Editing an antibody against a Cytophagales response regulator domain

The starting design was an antibody Fv set against a largely helical face of a response regulatory domain-containing protein from Cytophagales. All structures and outcomes here came from computation, and none was tested by experiment.

Target: MKNSKNHYQNIFLIDDDRLFIVKYHKIFTNLVQYVNIEFSMSAATALVKLEDLHTKSRFPELITLDWNLRMGGGELFLEKFEQQFAHLYPNTKVLVISGMAREIAAAKQADYPFVIDVLPKPVSMKELSQIL

Starting design: VH: EVQLQESGPSLVKPSQTLSLTCSVTGDSITSHYWSWIRKFPGNKLEYMGYILRSGSTGYHPSLKSRISITRDTSKNQHYLQLSSVTTEDTATYYCANNGIHYWGEGTLVTVSA VL: DIVLTQSPATLSVTPGDSVSLSCRASQSVAKFLHWYQQKSHESPRLLIKYATQSVSGIPSRFSGSGSGTDFTLSINSVETEDFGMYFCQQSAWELETFGGGTKLEIK

Modelled complex:
């Protein structure tokens, strides 16, 4: 894999399970030198933090999104992200993580062009390295 | 441009189910998510709920036991059903698209014996 | 629930005056705050999106400012066509909420 294709300095993690946030944080810090990682445990707090990062010129290049978020689910996040941010950040990509990845992947990538992949939970270091 | 038009009965009796249709032209209802909002006498607005592209819904907690939002993608329409209505449900009902709302014309529904 | 508190409830002005309408959110909505105008027997019309962004077809006398919890809609040199109701709306949280409105009326 050629690291020059995707340069990820800022990564944002969205999952309501802290254990997965810690797991993915550790994986990304092992895979990416000098990475900045932010996280949120809900769609709404994620949108608020993303607007803050936008104003600070630190918007993420990669967002990981757990599909089974409470309070509207991952789909509501994708809708609101598309409305506010997708046109501003055409190079920002979303990785969806779902226990139903096989069932939803084609539809979600078709509905949301910024979704680069839909991976089964739990996601391995090998799978994440292939995204990077 | 996208246009939305609400339709349905203007008078509903207490305890009945209020049923409204939102007809959309100028875009596909599967390209956005859609909402129902009502305006009470006295100018208070209440966000009732939404339906996502997948057909998944979310509802205001105070309405959750009585509300249903559905759609028919072949007709490019969404539907609101509100059961067990009372006079407190008298309002102008609007359909709207996504988080920055392009609103329909609204339809006044009076709940009266 | 995110409560949006608009003030004043009523604002009486003479055409040509410049005015400011306030919306305060009970929790941060960042810039996910929008302003609408609604005249009698009409649907709400979007004036300002995302706190500060102009909307095509809206007169330049309308402008918005703020972020987080404190937001202002400004109307520079009010015209007779501007009288009516003004609502703020937040779209950051799953269930969107509206302010109680400010009525702009002729003095």

Binder residues carry H: or L: for the heavy or light chain, numbered sequentially along each; unprefixed residues are the target's.

On the heavy side, H:Y33, H:Y50 and H:L52 gathered around L76. H:R53 formed salt bridges with E79 and E82, H:S54 hydrogen-bonded to E75, and H:N98 rested on Q83. On the light side, L:A30 and L:K31 met E51, L:F32 lay against L47, Q84 and F85, and L:Y50 also touched Q84. The third light loop placed L:W93 on A44 and L:E94 along M71, G72 and L76, while L:E96 paired with K80.

Each variant was compared with the incumbent, the best design up to that point.

1. Y to D at position H:33, with F to K at L:32, was strongly disfavored by the calculation. The rings had covered L76 and E79 on one side and L47, Q84 and F85 on the other, and no reliable pose emerged without them. Both edits put charge near nonpolar surface, and the aspartate may also have repelled E79.

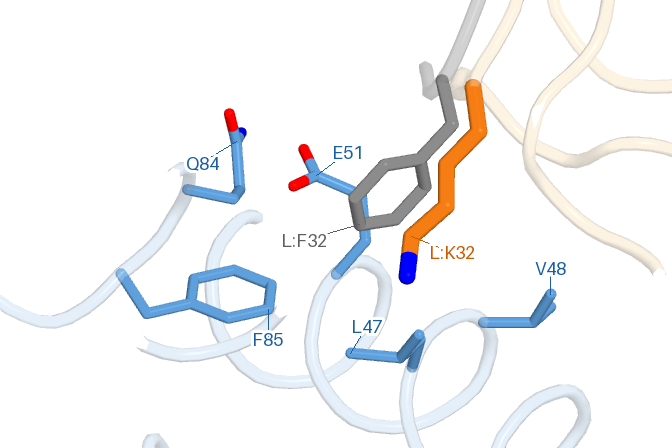
F to K at L:32, laid onto the earlier pose near L47, Q84 and F85, with the old side chain gray, the new one orange and target residues blue. These views use one predicted model apiece and draw its polar contacts as dashes; the text goes by what most predictions agree on, which may be fewer bonds.

2. The calculation disfavored S to E at H:56 combined with F to L at L:32. The serine had grazed E75, whereas the glutamate found no lasting partner, perhaps because like charges repel. The leucine kept L47 and Q84 but missed F85. The contacts did not establish which edit was costly.

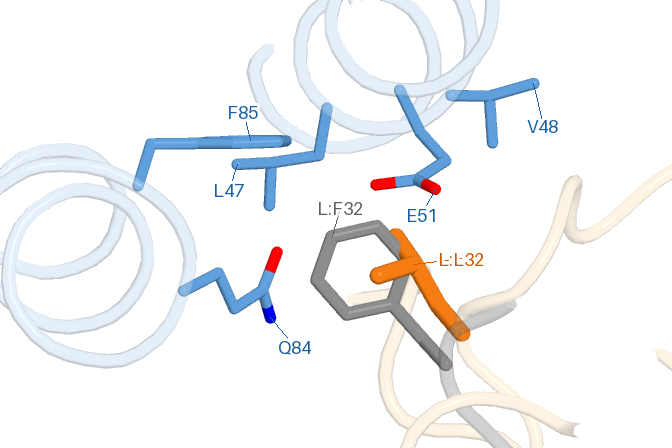
F to L at L:32, beside L47, Q84 and F85.

3. F to P at L:32 and L to I at L:95 were together favored, and this variant became the incumbent. Proline retained only Q84, and neither residue at L:95 had a steady hold on the target, so contacts did not explain the gain. Proline may have stiffened the loop. Evidently the design could do without a ring on L47 and F85.

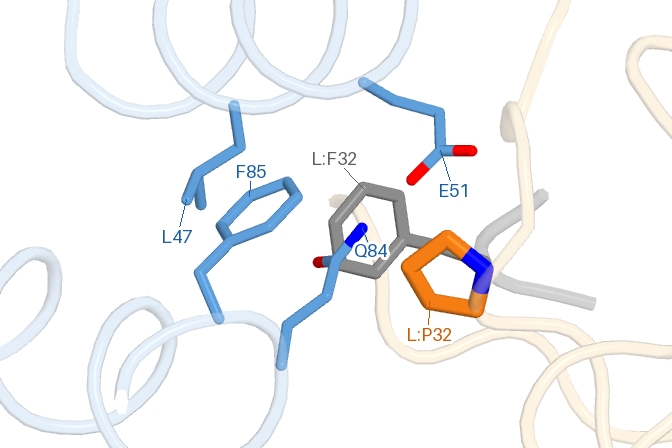
F to P at L:32, with L47, Q84 and F85.

4. Pairing L to A at H:52 with G to T at H:99 was heavily disfavored. The leucine had lain against E75 and L76, the glycine had no stable target contact, and the variant could not be placed with confidence. Alanine may have left a gap over L76, or threonine may have strained a loop that needed glycine's flexibility.

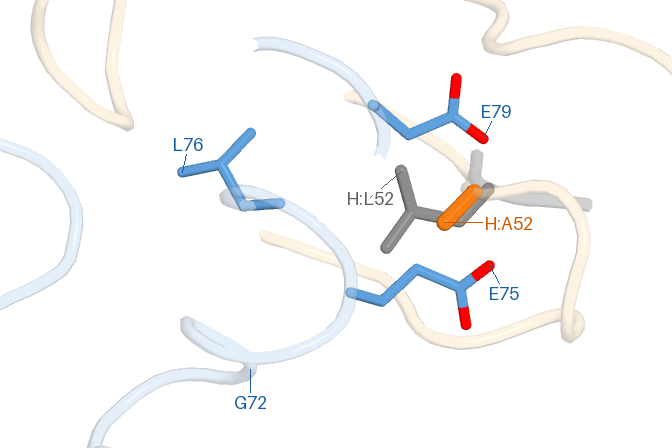
L to A at H:52, near E75, L76 and E79.

5. L to N at H:52 plus N to E at H:98 was also strongly disfavored, and its pose was uncertain. Asparagine is about leucine's size but polar, probably a poor partner for L76. H:N98 had only brushed Q83 in the incumbent, and glutamate there added negative charge facing an already acidic helix.

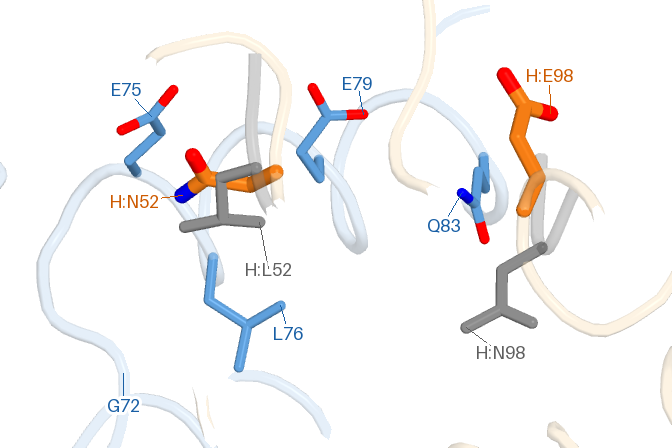
L to N at H:52 and N to E at H:98, laid onto the earlier pose near E75, L76, E79 and Q83.

6. With Y to S at H:50 and E to D at L:94, the variant was disfavored by a wide margin. The tyrosine had pressed on L76 and the glutamate on M71 and L76; no dependable pose replaced that arrangement. Both edits shortened side chains, plausibly uncovering the same greasy patch. Keeping the charge at L:94 did not save the pair.

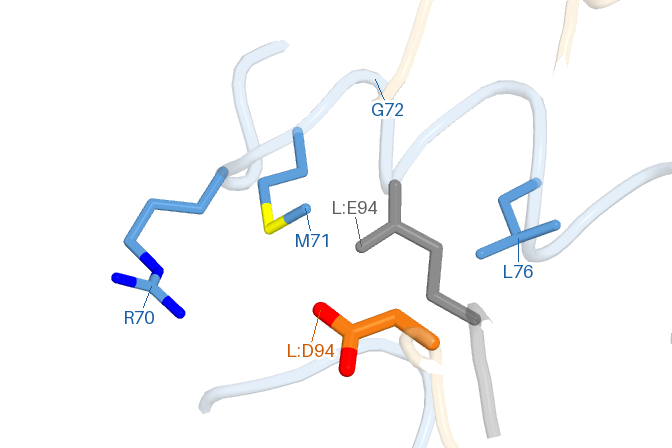
E to D at L:94, beside M71, G72 and L76.

7. The calculation strongly disfavored N to D at H:98 together with K to H at L:31. The asparagine had skimmed Q83 and the lysine had leaned on E51, but the variant had no trustworthy pose. Since histidine is mostly neutral, both edits made the binder more negative, which may have suited this glutamate-rich face poorly.

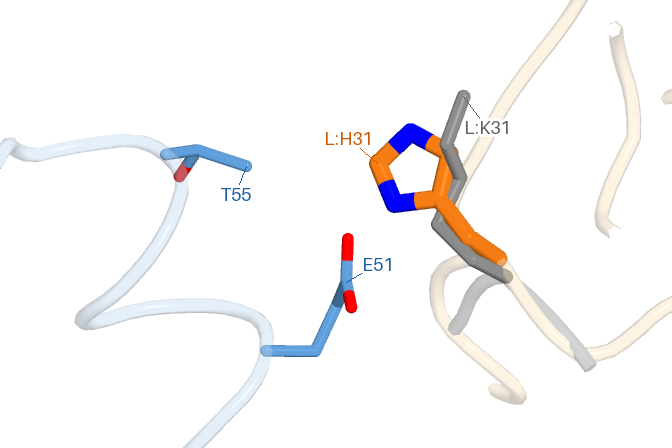
K to H at L:31, near E51 and T55.

8. S to G at H:54, with N to D at H:98, was sharply disfavored. Glycine kept the backbone hydrogen bond to E75 but lacked the one from serine's hydroxyl, and the aspartate no longer reached Q83. Elsewhere, H:Y33 came off L76 and L:W93 picked up T45. Each variant with an acid at H:98 had fared badly, though always alongside another edit.

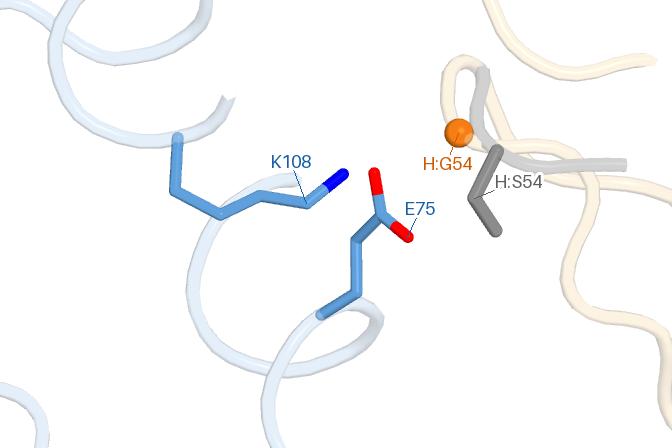
S to G at H:54, with E75 and K108.

9. L to F at H:52 and Y to L at L:50 made a heavily disfavored combination. The old residues had met E75 and L76, and Q84, respectively; the new ones yielded no convincing pose. Phenylalanine preserved the nonpolar character at H:52, so shape may have mattered there too, unless losing the ring against Q84 was responsible.

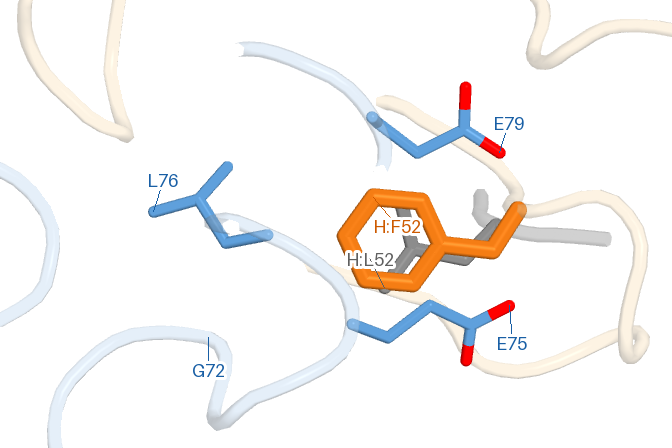
L to F at H:52, beside E75, L76 and E79.

10. R to Y at H:53, alongside Y to E at L:50, was strongly disfavored. Arginine had bridged to E79 and E82, lain against D111 and Y112, and hydrogen-bonded to the D111 backbone. Tyrosine cannot supply that positive charge, and the other edit swapped the ring on Q84 for an acid. Either loss could explain why no clear pose formed.

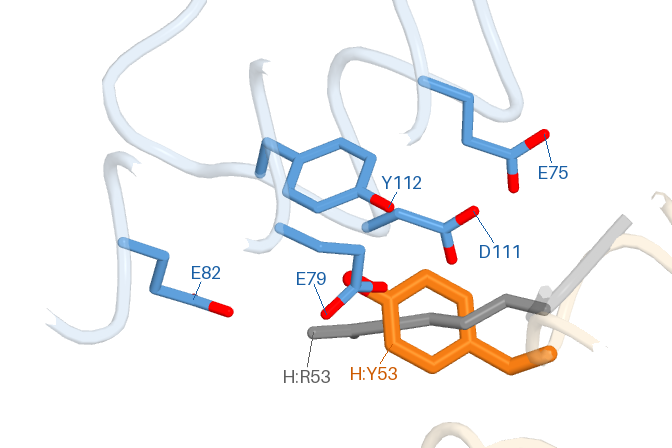
R to Y at H:53, laid onto the earlier pose among E79, E82, D111 and Y112.

11. The calculation came down hard against G to H at H:99 with E to L at L:94. The glutamate had rested on M71 and L76, seemingly fair partners for leucine, yet the variant's placement was unreliable. Glutamate's polar tip may have mattered, or histidine may have crowded a loop whose glycine made no steady target contact.

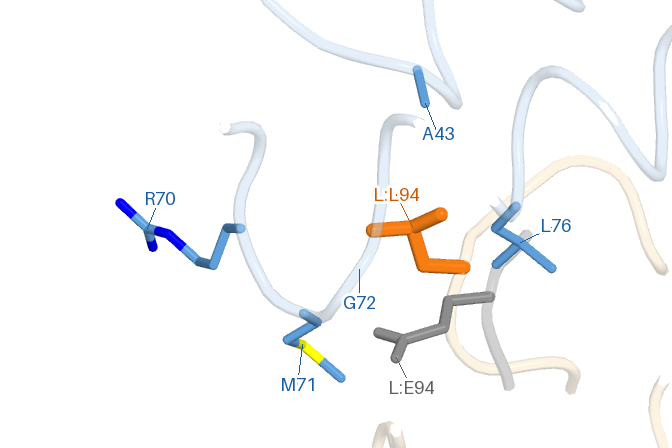
E to L at L:94, near M71, G72 and L76.

12. S to G at H:54 paired with E to A at L:94 was disfavored. Glycine again held E75 through its backbone alone, while alanine lost M71 and only grazed L76. L:P32 also left Q84. New contacts apparently did not compensate: H:Y50 hydrogen-bonded to the M71 backbone, L:I95 reached M71, and L:W93 met T45.

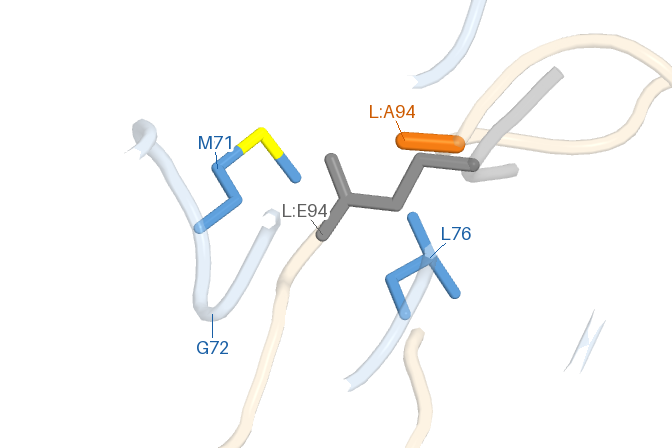
E to A at L:94, with M71, G72 and L76.

13. A to V at L:92 with W to F at L:93 was strongly favored, making this the new incumbent. Alanine had just skimmed A44 and L47, whereas valine sat against A44; phenylalanine kept tryptophan's contact with that residue. A branched side chain beside a smaller ring may have fitted this nonpolar spot more snugly, though neither edit was tried alone.

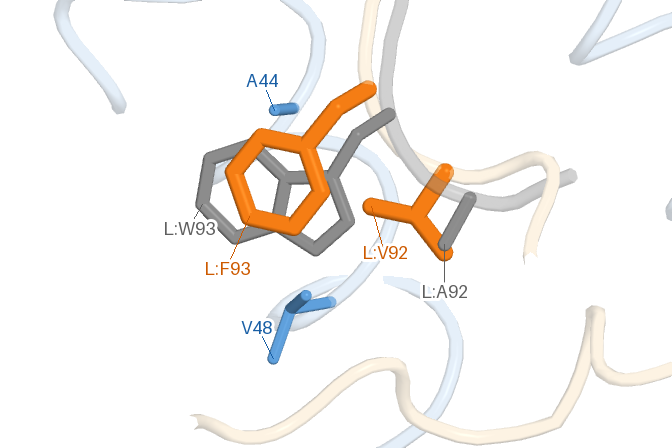
A to V at L:92 and W to F at L:93, beside A44 and V48.

14. Y to P at H:33 with L to S at H:52 was strongly disfavored by the calculation. Proline kept E79 and serine hydrogen-bonded to E75, but both positions lost L76. The salt bridges from H:R53 to E79 and L:E96 to K80 disappeared too. New hydrogen bonds, from the H:R53 backbone to E79 and from L:Y50 to the Q83 backbone, seemed a poor exchange.

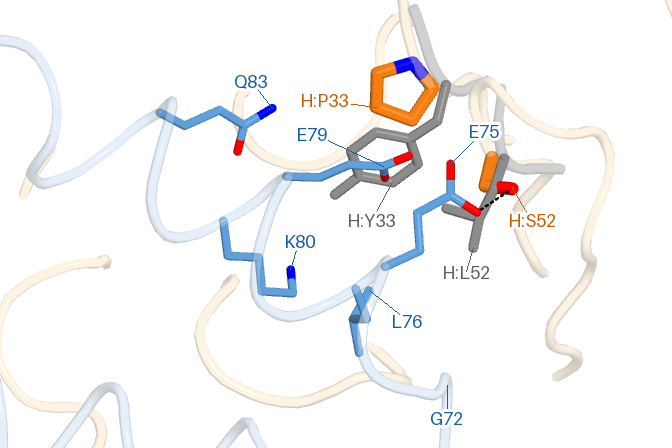
Y to P at H:33 and L to S at H:52, near E75, L76, E79 and K80.

The best design was variant 13, carrying L:P32, L:V92, L:F93 and L:I95 with an unchanged heavy chain. The calculation strongly favored it over the start, and its interface was predicted with confidence.

Final design: VH: EVQLQESGPSLVKPSQTLSLTCSVTGDSITSHYWSWIRKFPGNKLEYMGYILRSGSTGYHPSLKSRISITRDTSKNQHYLQLSSVTTEDTATYYCANNGIHYWGEGTLVTVSA VL: DIVLTQSPATLSVTPGDSVSLSCRASQSVAKPLHWYQQKSHESPRLLIKYATQSVSGIPSRFSGSGSGTDFTLSINSVETEDFGMYFCQQSVFEIETFGGGTKLEIK

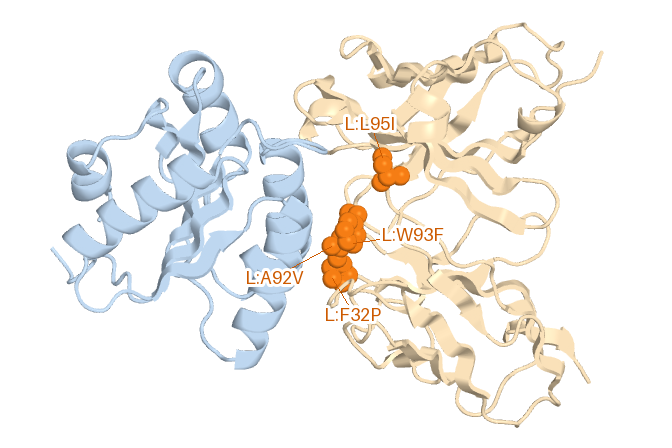
The whole final complex, with the target pale blue, the binder pale orange and side chains that differ from the start as orange spheres.

The predictions favored nonpolar cover over L76, surrounded by complementary charges and hydrogen bonds. That meant aromatic rings at H:33 and H:50 and leucine at H:52, with arginine at H:53 for E79 and E82 and a hydroxyl at H:54 for E75. In the light chain, they favored glutamate at L:94, long enough to lie along M71 and hydrogen-bond to the G72 backbone, and valine with phenylalanine at L:92 and L:93 against A44. The best design also had L:K31 on E51, L:P32 and L:Y50 on Q84, and L:E96 paired with K80.

Because edits came in pairs, the cautions for single positions are inferences. The predictions argued against shrinking the side chains around L76, replacing H:L52 or H:G99, removing positive charge, and adding acids near this already acidic face.